# Pairing with an exposed strand on a DUF2493 protein

How does one protein grip the edge of another's sheet? Backbone groups there must trade water for new hydrogen-bond partners, while the side chains around them, some greasy and some charged, each need a suitable neighbour. That is the problem posed by our target, a DUF2493 domain-containing protein from Coprobacillaceae.

Here is the target: MAKVVIAGPRNFTNKEFIFSKLLELEILYHDGKDWTEIVEGGAKGVDTIAKQYAEEFSYPLKEFPADWDKYGKSAGPLRNQQMAEYSDVLIAFYNGSRGTSNIIKQAMQHGLTIHIIPIQ

And here is the starting minibinder, 81 residues long: MLTLDVDRDGDNIIFSFTVTDDDGDIRLKMSFIFTKDEAEKLYLVFDVFKEAYPEFGVNREEARRFIKKAFEEMFNEEEEQ

Here is the predicted structure of the unmutated complex.
């Protein structure tokens, strides 16, 4: 059983590509563990499409929104830390963006299994 | 200890990186999922390892060497078929 963080840039909105890669990974495995929950950070782009994926495929969804009003510039990294602490797997759609680099680093530090899917 | 595994599944080429400590416990487990049309993005592997390098004992030259070997191994198998 695995709680899966799906992350990526705010400006990547290719739903068909994202869905196809998520379906491929779900079929391929996690060492025999089924996905039990989708986790995302409440941002535009990949996060929003991850929410749509959970809705369409009937996964429970856990959203960790960043509290910019309370934490300012630290809100994103704090939210990413919460997701890494909660979860078992990270799937990152990655083009080198700083926000996605941060969640990848947090996932490494928290011992998550990490799958990186290159994008433009 | 850093190990590299390469798997193929359909059009995907999967590079899996595992770092284990002296006790055999897994400290890092990650994979990169590419197609052949995305081979020019292999630099992203180095970019990610750059973030992990100090904590996991993987130096920059080792990471580059593993990426190069994985790319060559993949290409050689497909071209020799």
């Amino acid at each position: 059983m695995a709680k899966v963080v799906i992350a990526g840039p705010r400006n990547f909105t290719n739903k068909e590509f994202i869905f196809s890669k998520l379906l491929e990974l779900e079929i391929l495995y996690h060492d025999g563990k089924d996905w039990t929950e989708i986790v995302e950070g409440g941002a535009k782009g990949v996060d929003t499409i991850a929410k749509q994926y959970a809705e369409e495929f009937s996964y429970p969804l856990k959203e960790f929104p960043a509290d910019w009003d309370k934490y300012g510039k630290s809100a994103g990294p704090l939210r990413n830390q919460q997701m890494a602490e909660y979860s078992d797997v990270l799937i990152a759609f990655y083009n080198g963006s700083r926000g996605t680099s941060n969640i990848i680093k947090q996932a490494m530090q928290h011992g998550l299994t990490i799958h990186i899917i290159p994008i433009q | 200890m850093l190990t590299l595994d390469v798997d193929r599944d359909g059009d995907n080429i999967i590079f899996s990186f595992t770092v284990t400590d002296d006790d055999g416990d897994i400290r890092l487990k990650m994979s990169f999922i590419f197609t052949k049309d995305e081979a020019e993005k292999l630099y992203l592997v180095f970019d990610v390892f750059k973030e992990a390098y100090p904590e996991f004992g993987v130096n920059r030259e080792e990471a580059r060497r593993f990426i190069k070997k994985a790319f060559e191994e993949m290409f050689n198998e497909e071209e020799e078929q």

The binder's third strand pairs with the backbone of target Ile114 and Ile116. On one side, its first helix covers target Tyr94 and Met108; on the other, its first two strands meet the target helix bearing Lys21, Glu24 and Leu28.

Every structure here, and every gain, loss or tie, is computed rather than measured. Each candidate carries mutations in the binder and is compared with its parent, the best design so far.

## The paired strand and its surroundings

We begin with p.Ser31His/p.Glu55Gln. Ser31, in the paired strand, hydrogen-bonds to target His115, while Glu55, in the first helix, grazes target Gln109. The prediction: these mutations leave binding as it is, so the parent stays. His31 keeps the backbone pairing and rests against target His115, and binder Glu51 reaches target Met108. Packing may make up for the lost hydrogen bond.

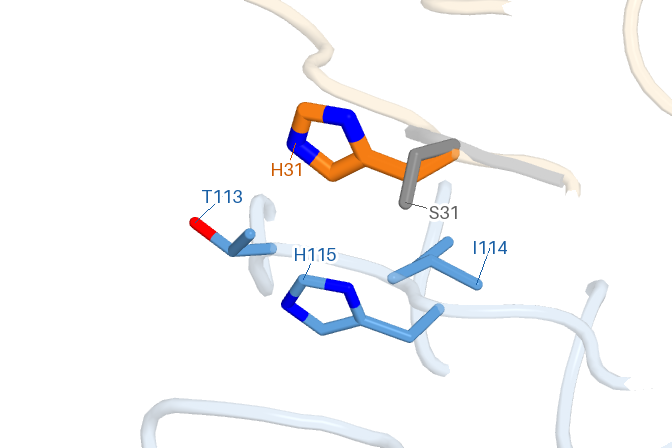
The p.Ser31His site by target Thr113, Ile114 and His115, with the old side chain gray, the new one orange and target residues blue. Here and below, any dashes link polar atoms that lie close in one sampled model; the discussion ignores those that don't recur across predictions.

Consider p.Ile14Gln/p.Leu28Phe/p.Glu55Gly. Binder Ile14, in the second strand, brushes target Leu28 and Tyr29; the binder's own Leu28 lies against target Met108; Glu55 skims target Gln109. Relative to the parent, predicted affinity is sharply lowered. No reliable bound arrangement emerges, so we have no contacts with which to assign blame.

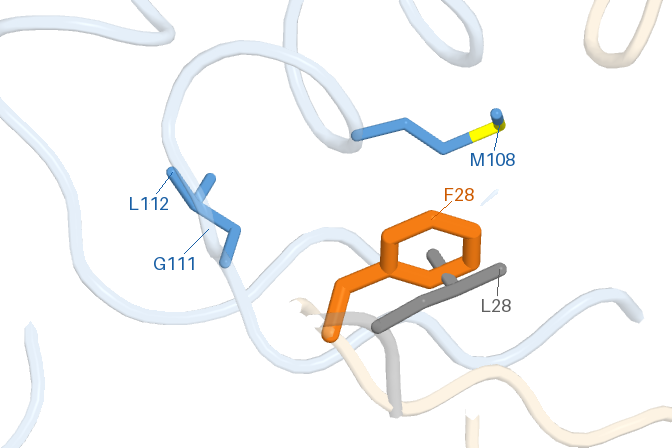
Binder mutation p.Leu28Phe beside target Met108, Gly111 and Leu112.

Next is p.Glu38Gln, at a loop residue that only grazes target Pro118. Modelled in complex with the target, this variant is seemingly a stronger binder, and it becomes the parent. Gln38 hydrogen-bonds to that proline's backbone. This probably explains the gain: an amide can donate a hydrogen to a carbonyl, which a carboxylate cannot.

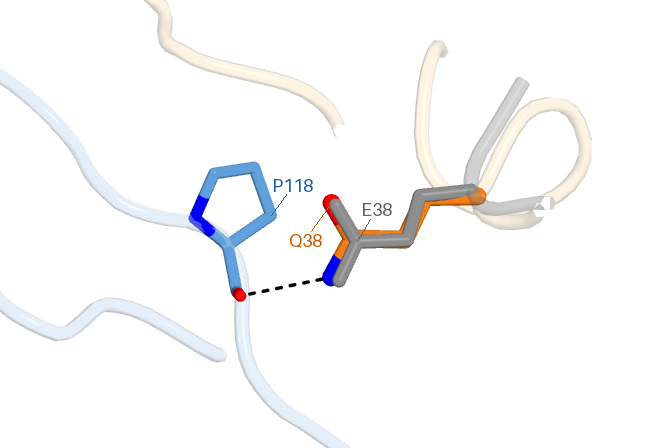
The p.Glu38Gln site next to target Pro118.

With p.Phe32Met, we replace a ring in the paired strand that sits on target Ile116. Compared with the parent, this is predicted to reduce affinity. Met32 reaches target Ile116 and Pro118, but binder Val48 and Leu44 lose their respective contacts with them. A flexible chain may support the surrounding packing less well than a ring.

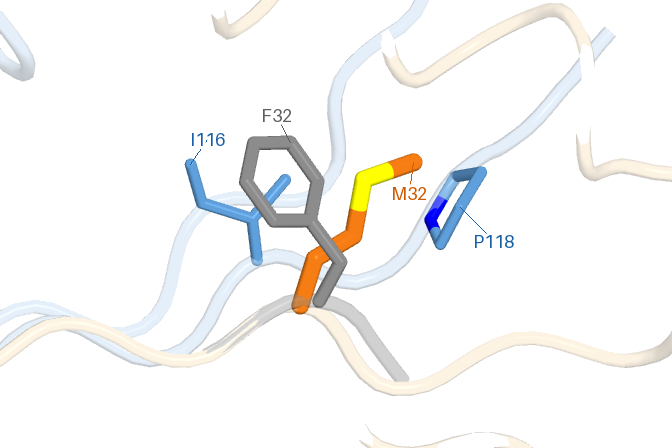
The p.Phe32Met site with target Ile116 and Pro118.

Now take p.Ser31His/p.Ile33Val/p.Glu51Gln. Ser31 bonds to target His115, Ile33 leans on target Leu25, and the helical Glu51 just reaches target Lys105. This binder is expected to stick about as well as the parent, which we keep. Gln51 bonds to the backbone of target Lys105 and touches target Met108, while His31 loses the side-chain bond and Val33 falls short of target Leu25. Gains and losses may cancel.

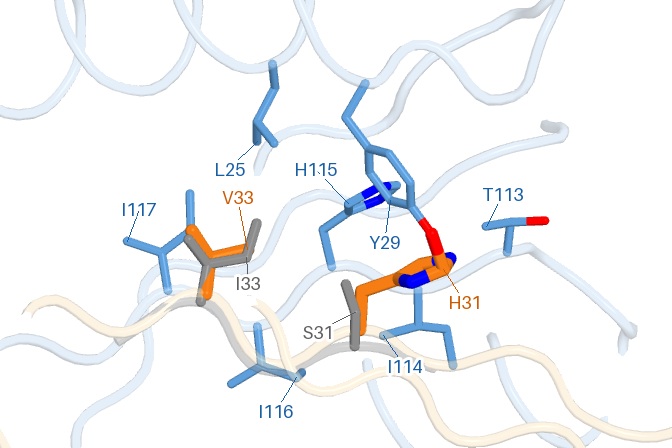
Mutations p.Ser31His/p.Ile33Val near target Leu25, His115 and Ile116.

## The flanks of the sheet

In p.Asn12Gln/p.Val48Ser/p.Ala52Asp, both flanks change. Asn12 hydrogen-bonds to target Lys21 and Glu24, Val48 nestles against target Tyr94 and Ile116, and Ala52 meets target Met108. There is reason to expect much weaker binding than the parent's. The complex cannot be modelled with confidence. Burying a hydroxyl and a charge in a greasy patch is a plausible cause, though no mutation is isolated.

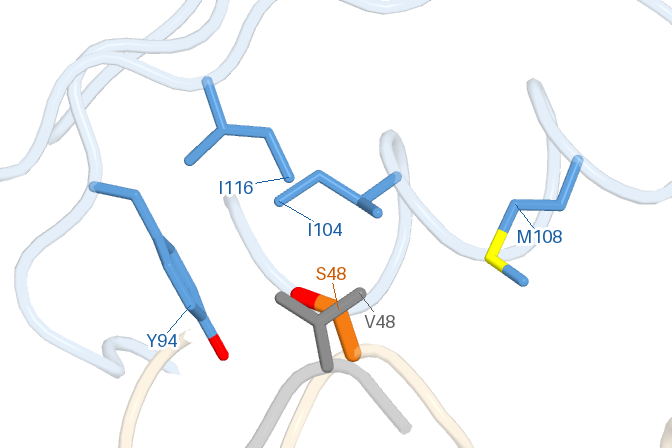
The p.Val48Ser site among target Tyr94, Ile104, Met108 and Ile116.

We turn to p.Lys29Arg/p.Met30Leu/p.Lys41Leu. Lys29 pairs with the backbone of target Ile114; Met30 touches target Met108, Ile114 and Ile116; Lys41, in a loop, lies along target Pro118, Ile119 and Gln120. The prediction: this combination strengthens binding, so it is carried forward. Arg29 adds contact with target Thr113, Leu30 keeps the isoleucines, and Leu41 keeps target Pro118 and Ile119. Leucine may suit those nonpolar neighbours better than lysine, but the credit belongs to the set.

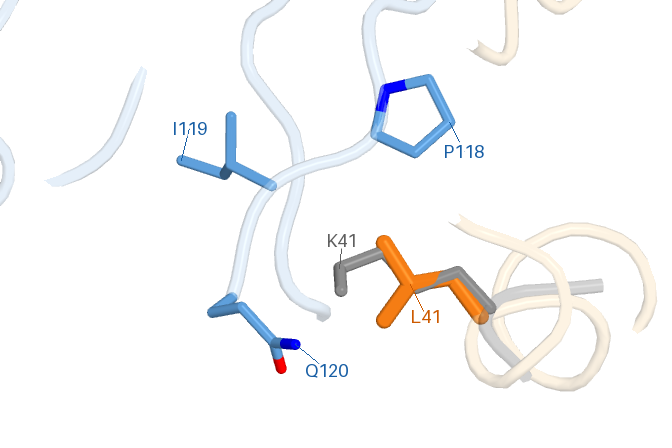
The p.Lys41Leu site alongside target Pro118, Ile119 and Gln120.

Consider p.Asp9Phe/p.Pro54Lys. Asp9, in the first strand, hardly reaches target Leu28, and Pro54, in the first helix, has no lasting target contact. Relative to the parent, computed affinity is raised, and both mutations stay. Phe9 spreads over target Glu24, Ile27 and Leu28, and binder Ile14 settles against that same leucine. The ring probably covers greasy surface while removing a negative charge near a glutamate. Lys54 stays clear of the target, though losing proline could help the helix.

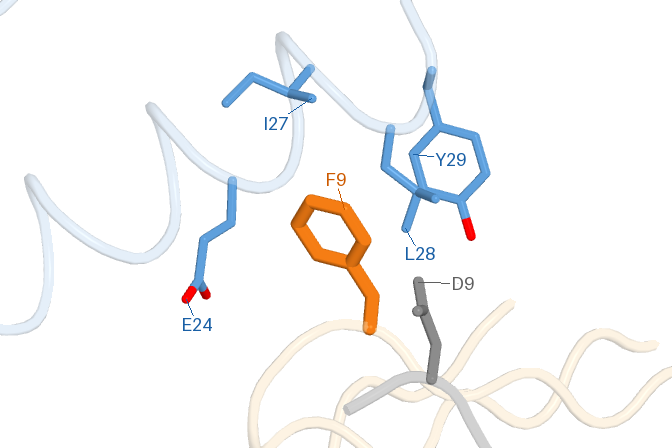
The p.Asp9Phe site facing target Glu24, Ile27, Leu28 and Tyr29.

## The helix across target Tyr94 and Met108

Our next candidate is p.Glu55Ile/p.Phe66Thr. Glu55 now touches target Met108 and hydrogen-bonds to target Gln109; Phe66, in the second helix, lies off the interface. The modelled variant is seemingly a stronger binder and takes over as parent. Ile55 contacts the same residues without the bond, and binder Asp47 gains a hydrogen bond to target Tyr94. A hydrophobic neighbour may suit the methionine, although Thr66 could contribute indirectly.

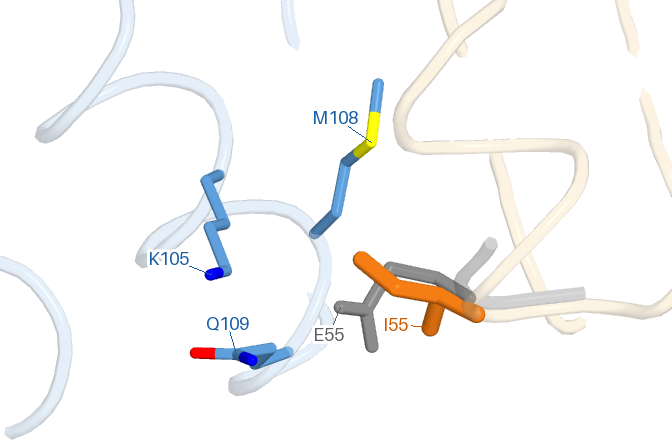
The p.Glu55Ile site near target Lys105, Met108 and Gln109.

What about p.Ile55Val/p.Phe56Tyr? Both old residues rest on target Met108, and Ile55 also meets target Gln109. Compared with the parent, the pair is predicted to reduce affinity. Those contacts persist, and Tyr56 even bonds to the methionine's backbone, while binder Asp47 loses its bond to target Tyr94. Perhaps the new bond does not repay the cost of dehydrating a hydroxyl, or valine covers too little.

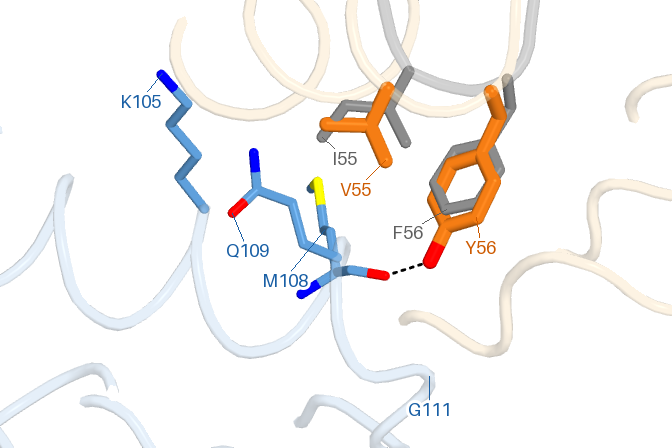
Mutations p.Ile55Val/p.Phe56Tyr beside target Lys105, Met108, Gln109 and Gly111.

Along the same helix comes p.Leu44Thr/p.Ala52Ile. Leu44 fits among target Tyr94, Asn95 and Pro118, and Ala52 abuts target Met108. The binder bearing both is predicted to stick far worse than the parent. Thr44 retains only the tyrosine, and Ile52 finds no new partner. One site may be underfilled and the other crowded.

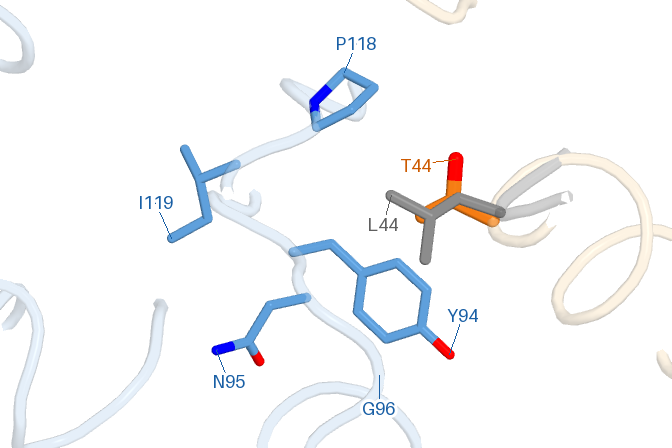
The p.Leu44Thr site among target Tyr94, Asn95 and Pro118.

In p.Val45Ser/p.Asn76Arg, neither the helical Val45 nor the loop residue Asn76 has a steady partner on the target. There is reason to expect that this pair makes binding much weaker. The new side chains do not engage the target either, so direct contacts offer no explanation. Serine might loosen the binder's own packing.

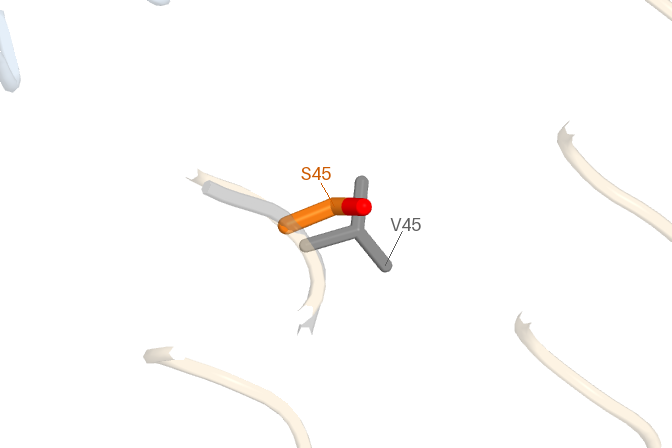
The p.Val45Ser site, with no target residue close enough to draw.

Then we have p.Tyr43Glu/p.Ala52Ile, both in the first helix. Tyr43 makes no sustained target contact, while Ala52 adjoins target Met108. The prediction: these mutations weaken binding relative to the parent. Ile52 still touches the methionine, but binder Ile14 leaves target Leu28 and binder Asp47 loses its hydrogen bond. Crowding at position 52 again fits, without being separated from the other change.

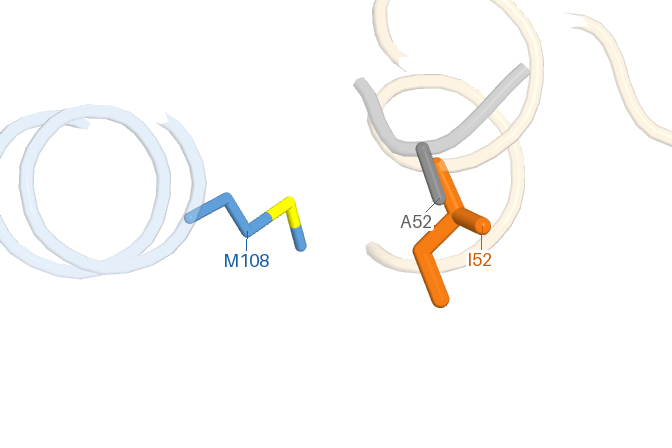
The p.Ala52Ile site against target Met108.

Consider p.Asp47Glu, which lengthens the side chain bonded to target Tyr94. Predicted affinity is neither clearly raised nor lowered, and the parent stays. Glu47 merely brushes the tyrosine. That hydrogen bond therefore seems dispensable, and its loss alone is unlikely to explain the earlier setbacks.

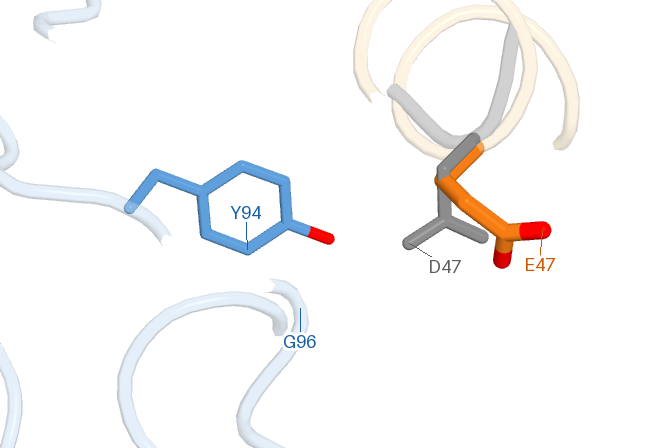
The p.Asp47Glu site near target Tyr94 and Gly96.

## Around target Ile116, Pro118 and Met108

We meet p.Phe32Met again, now in the current parent, where Phe32 still lies on target Ile116. Modelled in the complex, the variant is seemingly a weaker binder. Met32 keeps that contact, but binder Phe9, Asn12 and Ile14 each lose an interaction with the target helix opposite them. Both backgrounds thus suggest that the ring helps seat the wider interface.

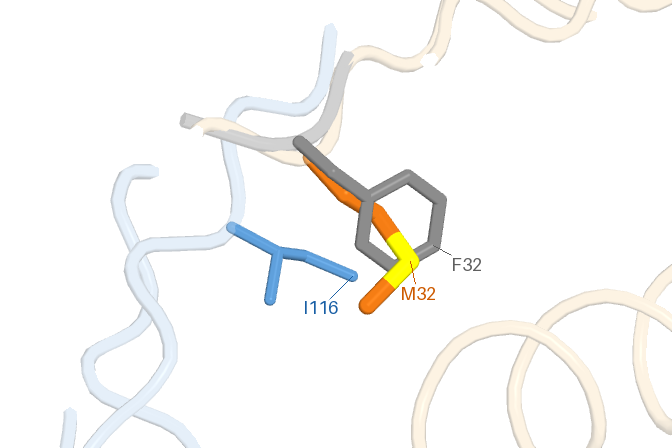
The p.Phe32Met site beside target Ile116.

Next comes p.Leu41Arg/p.Asp47Tyr. Leu41 covers target Pro118, and Asp47 bonds to target Tyr94. Compared with the parent, this is predicted to reduce affinity greatly. Arg41 gains hydrogen bonds to the backbone of target Asn95 and Ile119, yet Tyr47 only skims target Tyr94, and binder Val48 loses hold of it. Partly burying a charge, or shifting the helix, may cost more than the bonds return.

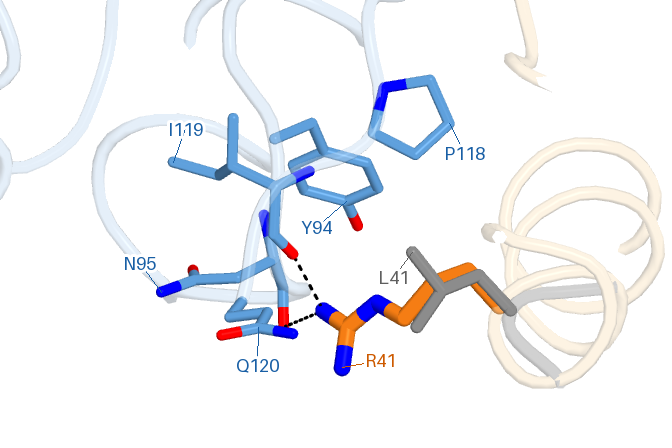
The p.Leu41Arg site amid target Tyr94, Asn95, Pro118, Ile119 and Gln120.

On the paired strand, take p.Ile33Asp/p.Phe34Ile. Ile33 contacts target Leu25 and His115, and Phe34 lies over target Pro118. This binder is expected to stick far worse than the parent. Asp33 keeps the backbone pairing and forms a salt bridge with target Lys21, but gives up the old packing and sits near the like charge of target Glu24. Ile34 scarcely reaches the proline. Lost hydrophobic cover and repulsion probably outweigh the bridge.

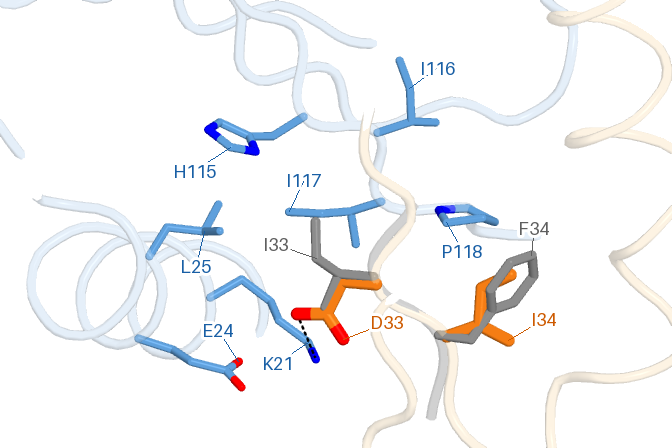
Mutations p.Ile33Asp/p.Phe34Ile with target Lys21, Glu24, Leu25, His115 and Pro118.

The candidate p.Val45Ser/p.Ala52Ile/p.Phe71Thr spans the first and second helices. Of the old residues, only Ala52 steadily touches the target, at its Met108. There is reason to expect far weaker binding than the parent's. Ile52 keeps that contact and the others make none, so the interface explains little. Both candidates containing Ser45 fare very badly, which hints at a structural role for valine.

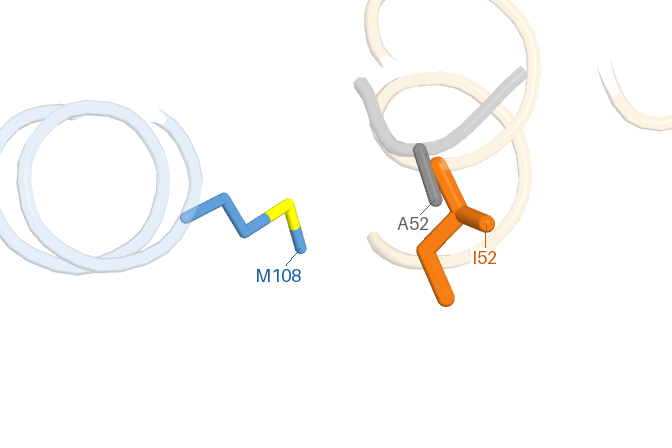
The p.Ala52Ile site in this candidate, with target Met108.

Now look at p.Ser16Ile/p.Leu41Phe. Ser16, in the second strand, grazes target Tyr29, and Leu41 sits on target Pro118. The prediction: this pair weakens binding, so the parent stays. Ile16 has no lasting target contact, while Phe41 extends across target Pro118, Ile119 and Gln120. The added contacts do not account for the loss, and either mutation could be responsible.

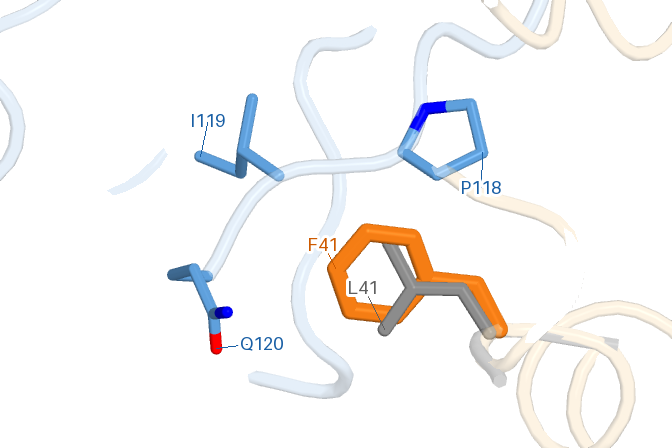
The p.Leu41Phe site alongside target Pro118, Ile119 and Gln120.

## The interface as a whole

The best design carries p.Asp9Phe/p.Lys29Arg/p.Met30Leu/p.Glu38Gln/p.Lys41Leu/p.Pro54Lys/p.Glu55Ile/p.Phe66Thr. It is predicted to bind far better than the starting design, with a confidently modelled interface.

Here is its sequence: MLTLDVDRFGDNIIFSFTVTDDDGDIRLRLSFIFTKDQAELLYLVFDVFKEAYKIFGVNREEARRTIKKAFEEMFNEEEEQ

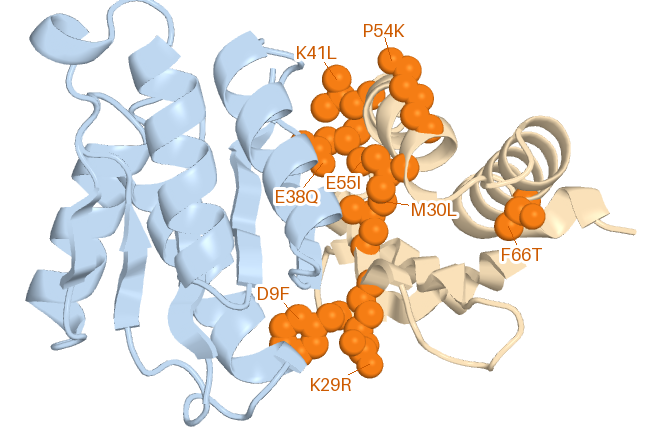
The final complex, with the target pale blue, the binder pale orange and side chains that differ from the start as orange spheres.

So what does this target want? The predictions favor a binder strand whose positions 29, 31 and 33 pair with the backbone of target Ile114 and Ile116, dressed with the hydrophobic Leu30, Phe32, Ile33 and Phe34. Single mutations give the clearest lessons: phenylalanine over methionine at binder position 32, and an amide at 38 that can donate to the backbone of target Pro118.

On the flanks, where the evidence comes from combined mutations, the predictions favor nonpolar cover. That means a ring at binder position 9 over target Ile27 and Leu28, leucines at 41 and 44 around target Pro118, and valine at 48 against target Tyr94. Around target Met108, they favor the binder's small Ala52 together with Ile55 and Phe56. Binder positions 31 and 47 appear to tolerate some change.

They argue against polar replacements at binder positions 44, 45 and 48, an acid at 33, and bulk or charge at 52. Above all, they discourage buying a hydrogen bond or salt bridge at the price of well-fitted hydrophobic packing.